# Side-chain substitutions in a minibinder for a DUF1844 protein

The target is a bacterial DUF1844 domain-containing protein.

Target sequence: MEKEEQGQALDVFEHAAQSLDVWAAIAWSKLGLSPDIMDGTIGMDLAQAKAAIDIAAAFAGVLETHLDADDRRRVQGLVRDLRINFVQKSTEGT

Starting minibinder sequence: SRPEKLFEETLKRLKENPEYREYVPAFILPFRFVMIVLNGEYEKTTFSPKMAAKLAKLALRQLAQILRMLGMPTDELKEMYEEVKRLEEEAN

This is the structural model for those sequences.
Amino acid sequence: MEKEEQGQALDVFEHAAQSLDVWAAIAWSKLGLSPDIMDGTIGMDLAQAKAAIDIAAAFAGVLETHLDADDRRRVQGLVRDLRINFVQKSTEGT
Amino acid sequence: SRPEKLFEETLKRLKENPEYREYVPAFILPFRFVMIVLNGEYEKTTFSPKMAAKLAKLALRQLAQILRMLGMPTDELKEMYEEVKRLEEEAN
Repeated sequence: MEKEEQGQALDVFEHAAQSLDVWAAIAWSKLGLSPDIMDGTIGMDLAQAKAAIDIAAAFAGVLETHLDADDRRRVQGLVRDLRINFVQKSTEGT
Repeated sequence: SRPEKLFEETLKRLKENPEYREYVPAFILPFRFVMIVLNGEYEKTTFSPKMAAKLAKLALRQLAQILRMLGMPTDELKEMYEEVKRLEEEAN
């Protein structure tokens, strides 16, 4: 860890993948489908959910040609699932 | 467990100091991801086990910086890092 940690330059695509995972987790929580990271409560905020999903999708777009086929499919599926749930939650409230 | 004790101690130090309180999300999220990988709970992550292990190594590098900022030893993170390396090789 010491040499690898200090001697390696930042890999933009690894960091983007990590960030995608974070934004997806935030999106799930704002859809009311997982606990909030800060206070552990379950609540729904669709404006926040939409923003988080749009951010995750943007990261997925950047990653598209930098992931192997398996991880690309997994990431595409994640974004699709988030969007489906957003629409479902939005129509339940409307 | 030792990783759970490290998590609680570090979180407490971050929350106790108003200067560091804003770093709480930057600690919690990477640490939880590392624990998902160490516990083999890959259904909780989008990525394949190979990619998840790679990202857990990145997370551990970031966590080490937070511990250093707090003046805490990083020995336990080094042990976790070596375990993730072994898991990465297994996912090969």

All structures and binding effects described here were computed, and none were measured.

## Trial 1: T45N and L60W

The binder's loop residue Thr45 grazed target Asp21, and Leu60, in helix 3, barely reached target Met1. With T45N and L60W, predicted binding was weaker, so the starting design was kept.

Asn45 still only grazed Asp21, and Trp60 found no steady partner. Binder Thr46 gained a hydrogen bond to Asp21 but lost its hold on target Arg74. The larger side chains may have shifted the loop while adding nothing themselves.

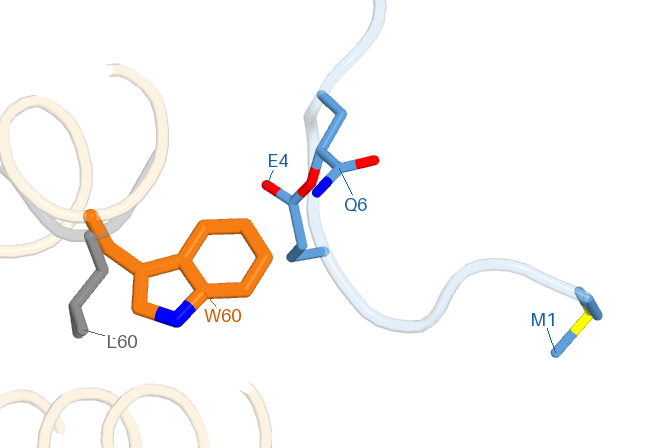
L60W is shown near target Met1, Glu4 and Gln6, with the old side chain gray, the new one orange and target residues blue. Dashes in these pictures mark polar contacts in a single prediction; the text goes by what most predictions agree on, which may be fewer bonds.

## Trial 2: A53Y and A59S

In binder helix 3, Ala53 had no steady target contact and Ala59 lightly touched target Gln18. A53Y and A59S left predicted binding about the same, and neither was kept.

Ser59 hydrogen-bonded to Gln18, while Tyr53 stayed out of the interface. Lost contacts from binder Met51 to target Asp71 and from binder Arg61 to the target backbone may have offset the new bond.

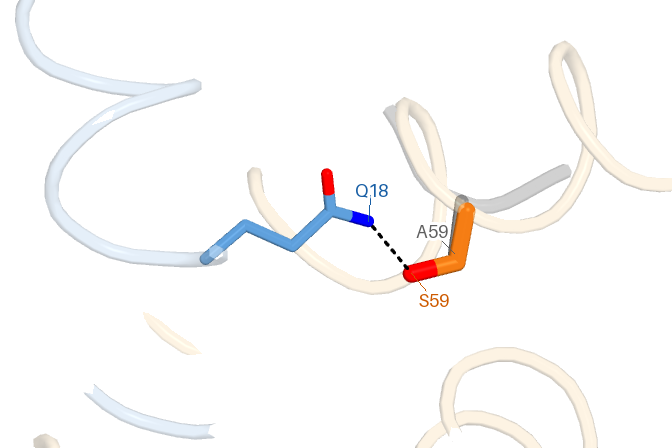
A59S is shown beside target Gln18.

## Trial 3: P30K and A52Y

P30K in helix 2 and A52Y in helix 3 replaced binder residues with no steady target contact. Predicted binding became stronger, making this the best design so far.

Lys30 hydrogen-bonded to target Gln18, and Tyr52 both packed against and hydrogen-bonded to target Asp21. Binder Arg32 also formed a salt bridge with Asp21, and binder Phe33 settled against target Gln18 and Val22. Longer side chains probably helped enclose this polar patch, though the credit belongs to the pair.

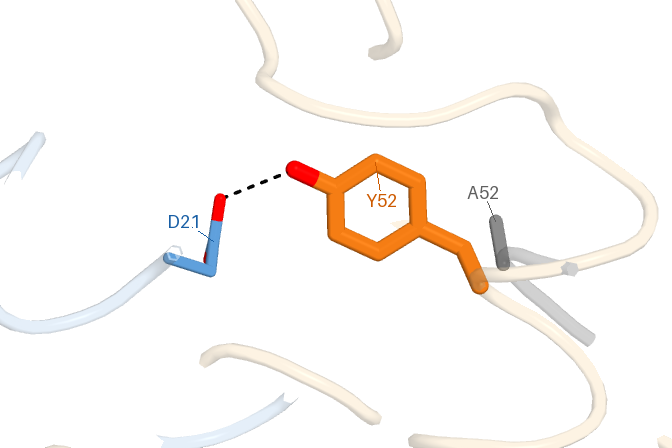
A52Y is shown beside target Asp21.

## Trial 4: Y52K and L58S

Y52K removed the binder ring that lay against and bonded to target Asp21. L58S shortened a helix 3 side chain resting on target Glu14, His15 and Gln18. Predicted binding was much weaker, and both were discarded.

Despite its complementary charge, Lys52 made no steady contact, and Ser58 only brushed Glu14 and Gln18. Binder Arg32 lost its salt bridge too. Giving up packing at both positions probably explained the drop.

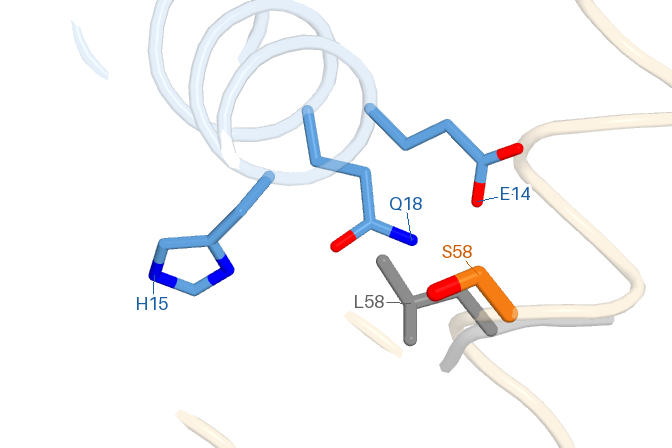
L58S is shown with target Glu14, His15 and Gln18.

## Trial 5: K54N and L55I

K54N and L55I changed neighbors in binder helix 3. Lys54 barely touched target Glu14, while Leu55 packed on target Ala17 and Gln18 and bonded to Gln18 through its backbone. The pair made predicted binding far weaker and was dropped.

The new residues kept those contacts, and only the packing of binder Phe47 on target Leu20 disappeared, which hardly explains so large a loss. One possibility is that asparagine and isoleucine suited the helix less well.

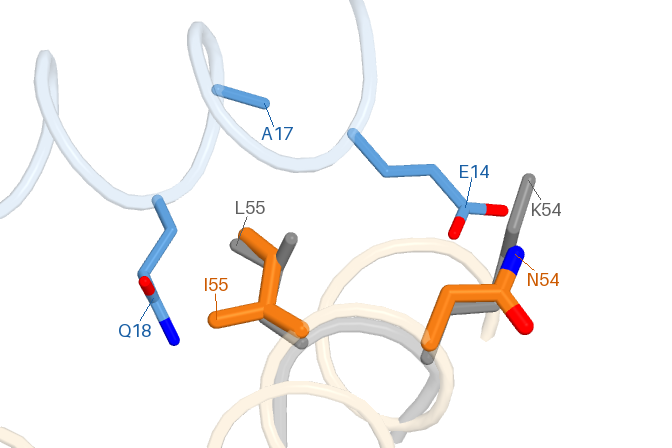
L55I and K54N are shown with target Glu14, Ala17 and Gln18.

## Trial 6: P25Y and Y81K

Binder Pro25, in helix 2, rested on target Met38. Tyr81, in helix 4, packed on target Met1 and hydrogen-bonded to target Glu4. After P25Y and Y81K, predicted binding was essentially unchanged, and the trial 3 design stayed.

Tyr25 still lay on Met38, whereas Lys81 merely grazed target Glu2. The tyrosine's contacts with the target's N-terminus therefore seemed to contribute little.

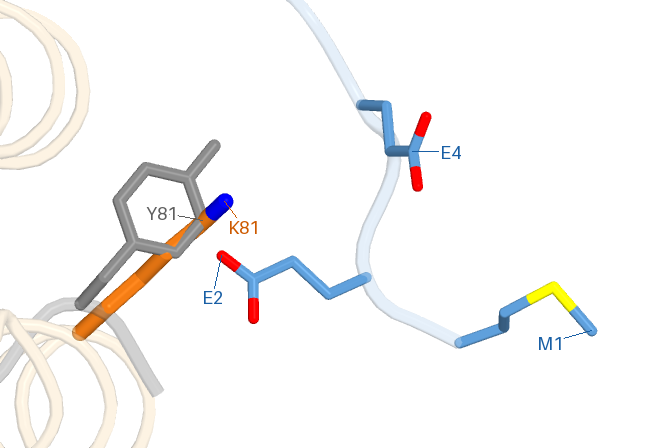
Y81K is shown with target Met1, Glu2 and Glu4.

## Trial 7: F47W and R68L

F47W enlarged a binder loop residue nestled among target Ala17, Leu20, Leu67, Asp71 and Val75. R68L removed a salt bridge from helix 3 to target Glu5. The variant had weaker predicted binding and was set aside.

Trp47 hydrogen-bonded to target Asp21 but lost Leu20, binder Arg32 let go of Asp21, and Leu68 made no steady contact. The larger ring may have fitted the pocket less well, although the lost salt bridges could also have been responsible.

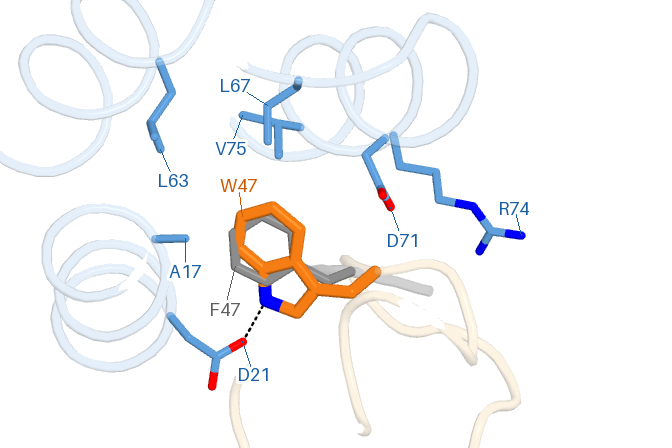
F47W is shown among target Ala17, Asp21, Leu63, Leu67, Asp71, Arg74 and Val75.

## Trial 8: K30L and Y52A

Binder Lys30 hydrogen-bonded to target Gln18, and Tyr52 packed on and bonded to target Asp21. K30L and Y52A weakened predicted binding, so neither was adopted.

Leu30 barely reached Gln18, and Ala52 had no steady partner. The contacts that binder Arg32 and Phe33 had gained in trial 3 vanished as well. This suggested that positions 30 and 52 supported their neighbors, without showing which mattered more.

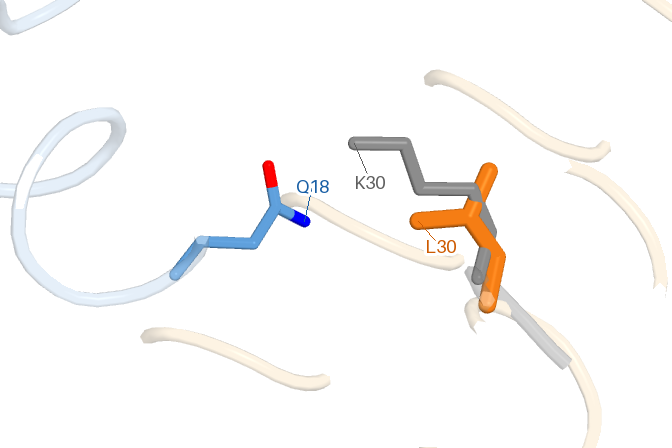
K30L is shown beside target Gln18.

## Trial 9: R32K and K78F

R32K altered the helix 2 residue that formed a salt bridge with target Asp21. K78F replaced a helix 4 lysine that packed on target Met1 and Glu2 and paired with the latter's charge. Predicted binding came out weaker, and the best design so far stood.

Lys32 had no steady contact, and Phe78 kept only Met1. Either lost salt bridge could have mattered. Lysine preserved the charge at position 32 but lacked arginine's reach and broad hydrogen-bonding tip.

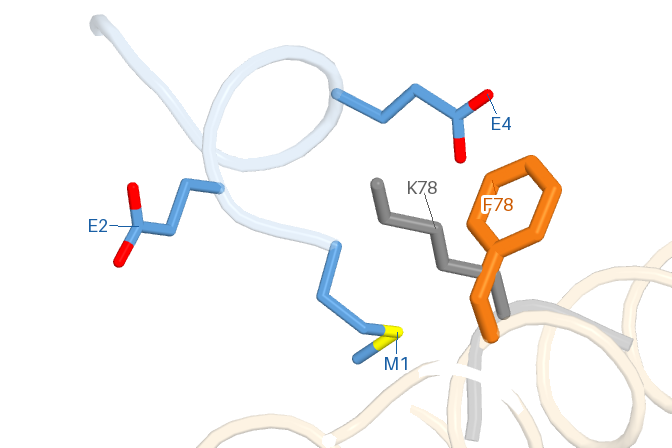
K78F is shown with target Met1, Glu2 and Glu4.

## Trial 10: A64G and Y81E

Ala64, in binder helix 3, brushed target Glu5, while Tyr81 touched target Met1 and bonded to Glu4. A64G and Y81E made no appreciable difference to predicted binding and were not retained.

Gly64 had no steady contact, and Glu81 sat near the like-charged Glu5. Tolerance of either charge at position 81 suggested a peripheral, solvent-exposed site.

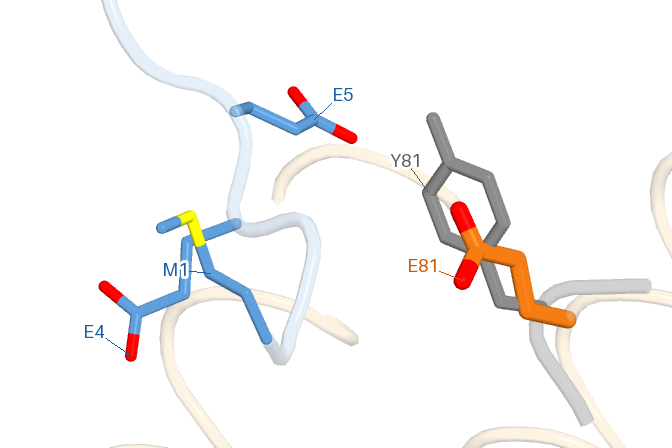
Y81E is shown with target Met1, Glu4 and Glu5.

## Trial 11: L29K and Y52E

L29K put a charge in binder helix 2 where leucine had packed on target Val22 and Ile37. Y52E replaced the tyrosine engaging target Asp21. Weaker predicted binding followed, and both were left behind.

Lys29 still lay against Val22 and Ile37, while Glu52 came close to Asp21's negative charge and binder Arg32 lost its salt bridge. A charge on that hydrophobic patch was a plausible cost, but it could not be separated from the changes around Asp21.

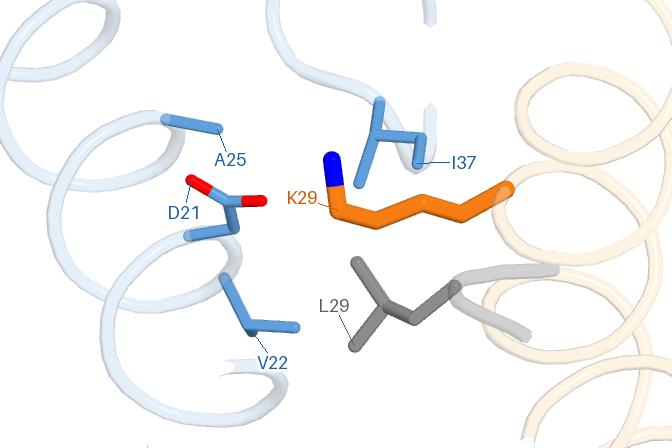
L29K is shown with target Asp21, Val22, Ala25 and Ile37.

## Trial 12: Y52F and L58V

Y52F removed the binder hydroxyl that bonded to target Asp21, and L58V trimmed the leucine covering target Glu14, His15 and Gln18. Predicted binding held about level, so the trial 3 design remained in place.

Phe52 still packed on Asp21, Val58 kept Glu14, and binder Arg32 and Met51 gained packing. The hydroxyl appeared dispensable. Compared with trial 4, keeping nonpolar bulk at these positions seemed to be enough.

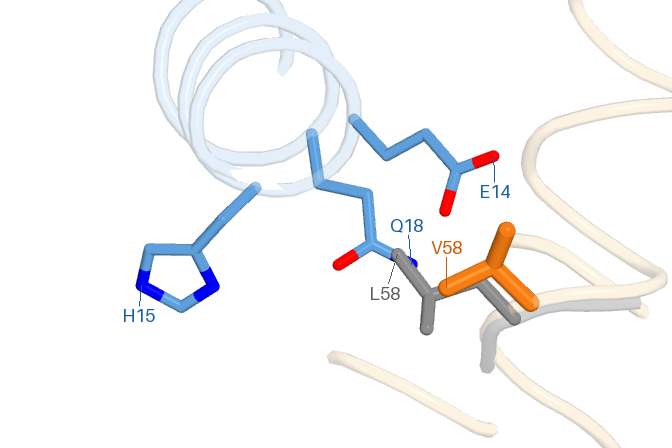
L58V is shown with target Glu14, His15 and Gln18.

## Trial 13: I28K and L29F

In binder helix 2, Ile28 rested on target Met38, and Leu29 on target Val22 and Ile37. I28K and L29F together gave stronger predicted binding, and the variant became the best design so far.

Lys28 packed on Ile37 and hydrogen-bonded to the backbone of Ile37 and Met38. Phe29 kept the leucine's partners and also reached target Ile26. Fuller hydrophobic coverage and a grip on the target loop's backbone probably outweighed the hydrogen bonds to target Gln18 lost by binder Lys30 and Leu55.

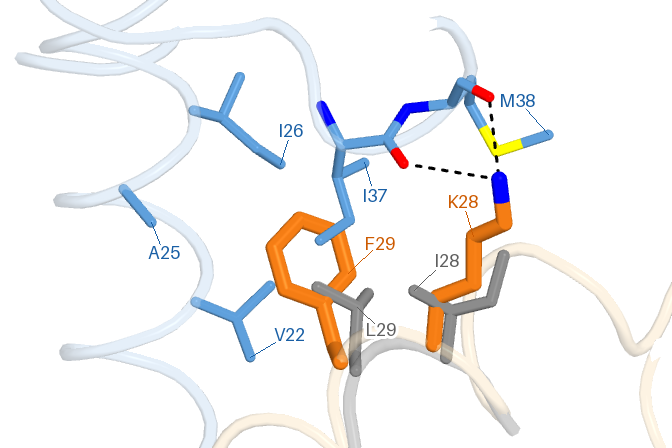
L29F and I28K are shown with target Val22, Ala25, Ile26, Ile37 and Met38.

## Trial 14: F47A and L55Y

F47A removed the binder ring seated among target Ala17, Leu20, Asp21, Leu67, Asp71 and Val75. L55Y enlarged the leucine lying on target Ala17 and Gln18. Predicted binding was far weaker, and the variant was abandoned.

The binder could not be placed reliably on the target, so no new contacts could be assigned. An emptied pocket, crowding near Ala17, or both may have disrupted the fit.

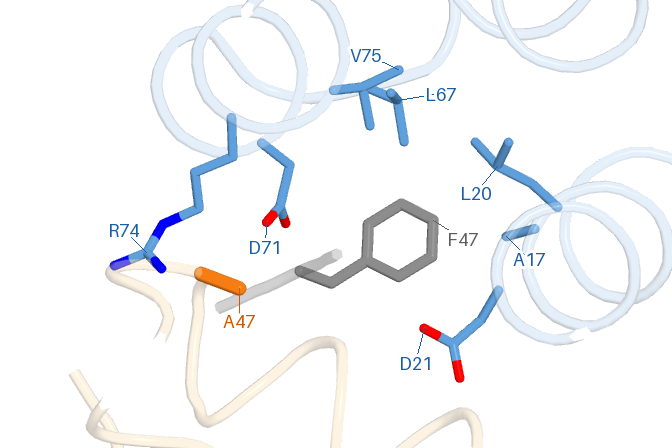
F47A, with the variant laid onto the earlier design's pose, is shown among target Ala17, Leu20, Asp21, Leu67, Asp71, Arg74 and Val75.

## Trial 15: Q62Y and Y81W

Gln62, in binder helix 3, hydrogen-bonded to target Gln18, and Tyr81 rested on target Met1. Q62Y and Y81W produced weaker predicted binding and were not carried forward.

Trp81 kept Met1, but Tyr62 made no steady contact, although binder Lys30 and Leu55 regained their bonds to Gln18. Since position 81 had tolerated other changes, losing the glutamine was the likelier cause.

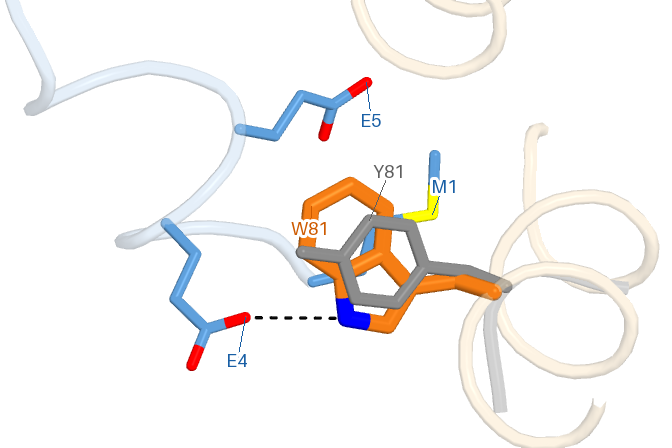
Y81W is shown with target Met1, Glu4 and Glu5.

## Trial 16: T46Q and F47L

T46Q and F47L both lay in the binder's loop. Thr46 packed on target Leu20, Asp21 and Leu78 and bonded to Asp21, while Phe47 filled the adjacent pocket. Predicted binding weakened, leaving the trial 13 design ahead.

Gln46 kept Leu78 and made a backbone hydrogen bond to target Arg74, but lost Leu20 and Asp21. Leu47 only skimmed the pocket and was probably too small to replace the ring.

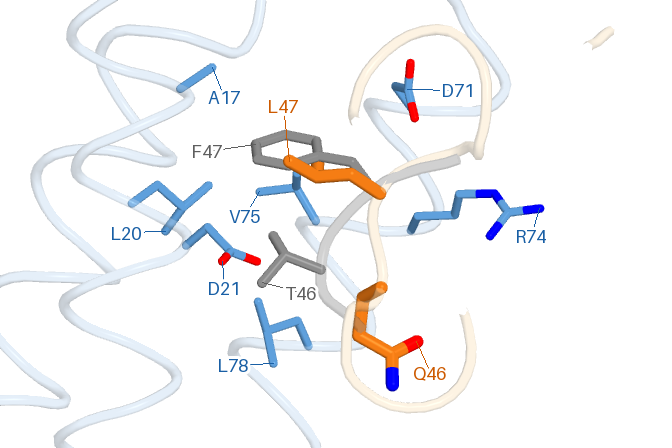
F47L and T46Q are shown with target Ala17, Leu20, Asp21, Asp71, Arg74, Val75 and Leu78.

## Trial 17: F33M and K44Y

Phe33, in binder helix 2, packed on target Gln18, Asp21 and Val22, whereas the loop residue Lys44 had no steady contact. With F33M and K44Y, predicted binding was stronger, and this became the best design so far.

Met33 kept Gln18 and Asp21 but lost Val22, and Tyr44 stayed clear of the target. Binder Met51, Arg68 and Tyr81 regained contacts with target Asp71, Glu5 and Glu4, respectively. Flexible methionine may have let the binder settle more closely, but the substituted residues' own contacts did not explain the gain.

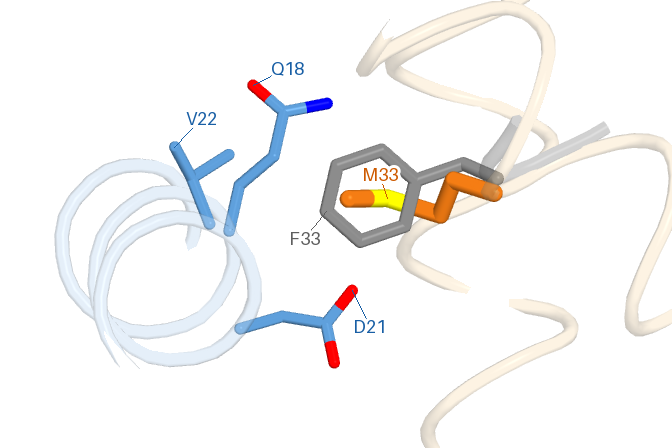
F33M is shown with target Gln18, Asp21 and Val22.

## Trial 18: S48T and Y52E

The binder's loop residue Ser48 bonded to target Asp71 through both backbone and side chain, and touched target Arg74. Tyr52 still engaged target Asp21. S48T and Y52E left predicted binding roughly where it was, and neither was kept.

Thr48 preserved the hydrogen bonds and packed on target Asp70 and Asp71, while the backbone of binder Tyr42 and Thr45 bonded to Arg74. Glu52 again sat near Asp21, and binder Arg32 lost its salt bridge. The loop's gains may have offset these changes, or position 52 may have mattered less in this design.

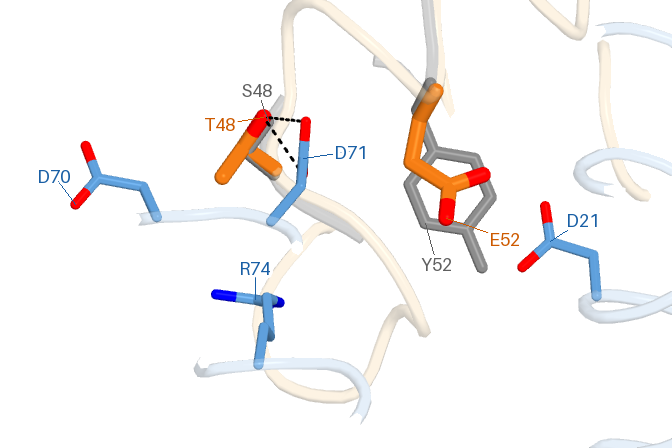
S48T and Y52E are shown with target Asp21, Asp70, Asp71 and Arg74.

## The best design

The trial 17 design was the best overall, carrying I28K, L29F, P30K, F33M, K44Y and A52Y. Its interface was modelled with confidence, and its predicted binding was far stronger than the starting design's.

Final sequence: SRPEKLFEETLKRLKENPEYREYVPAFKFKFRMVMIVLNGEYEYTTFSPKMYAKLAKLALRQLAQILRMLGMPTDELKEMYEEVKRLEEEAN

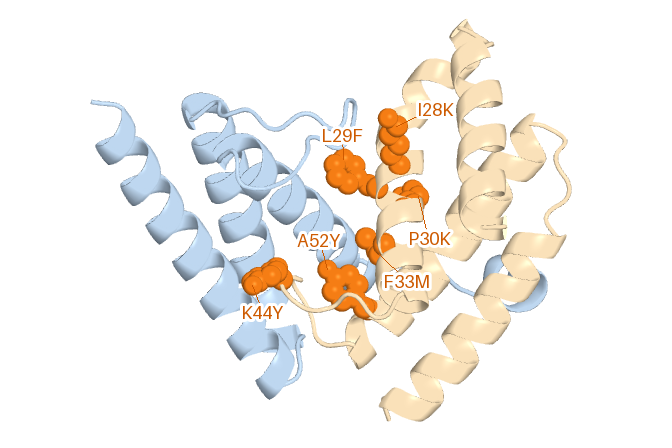
The whole final complex is shown with the target pale blue, the binder pale orange and the side chains that differ from the start as orange spheres.

## What this target wants from a binder

Substitutions came in pairs, so single-position preferences are inferences. The predictions favored phenylalanine at binder position 47, in the pocket lined by target Ala17, Leu20, Leu67 and Val75. Every variant with a larger or smaller residue there had weaker predicted binding. Beside it, they favored Thr46 against target Leu20 and Asp21, and a small hydroxyl side chain at 48 for target Asp71.

In binder helix 2, the predictions favored phenylalanine at 29 over target Val22, Ile26 and Ile37, together with lysine at 28 reaching the backbone of Ile37 and Met38. Around target Gln18 and Asp21, they favored binder Arg32, Met33 and Gln62, along with an aromatic ring at 52, though that ring was not indispensable. Along helix 3, they favored leucine at 55 and a nonpolar side chain at 58.

The modelled results argued against resizing Phe47, replacing Lys54 and Leu55 together, stripping nonpolar bulk from both 52 and 58, and probably placing a charge at 29. Binder position 81, facing the target's N-terminus, tolerated either charge and appeared to offer little to gain.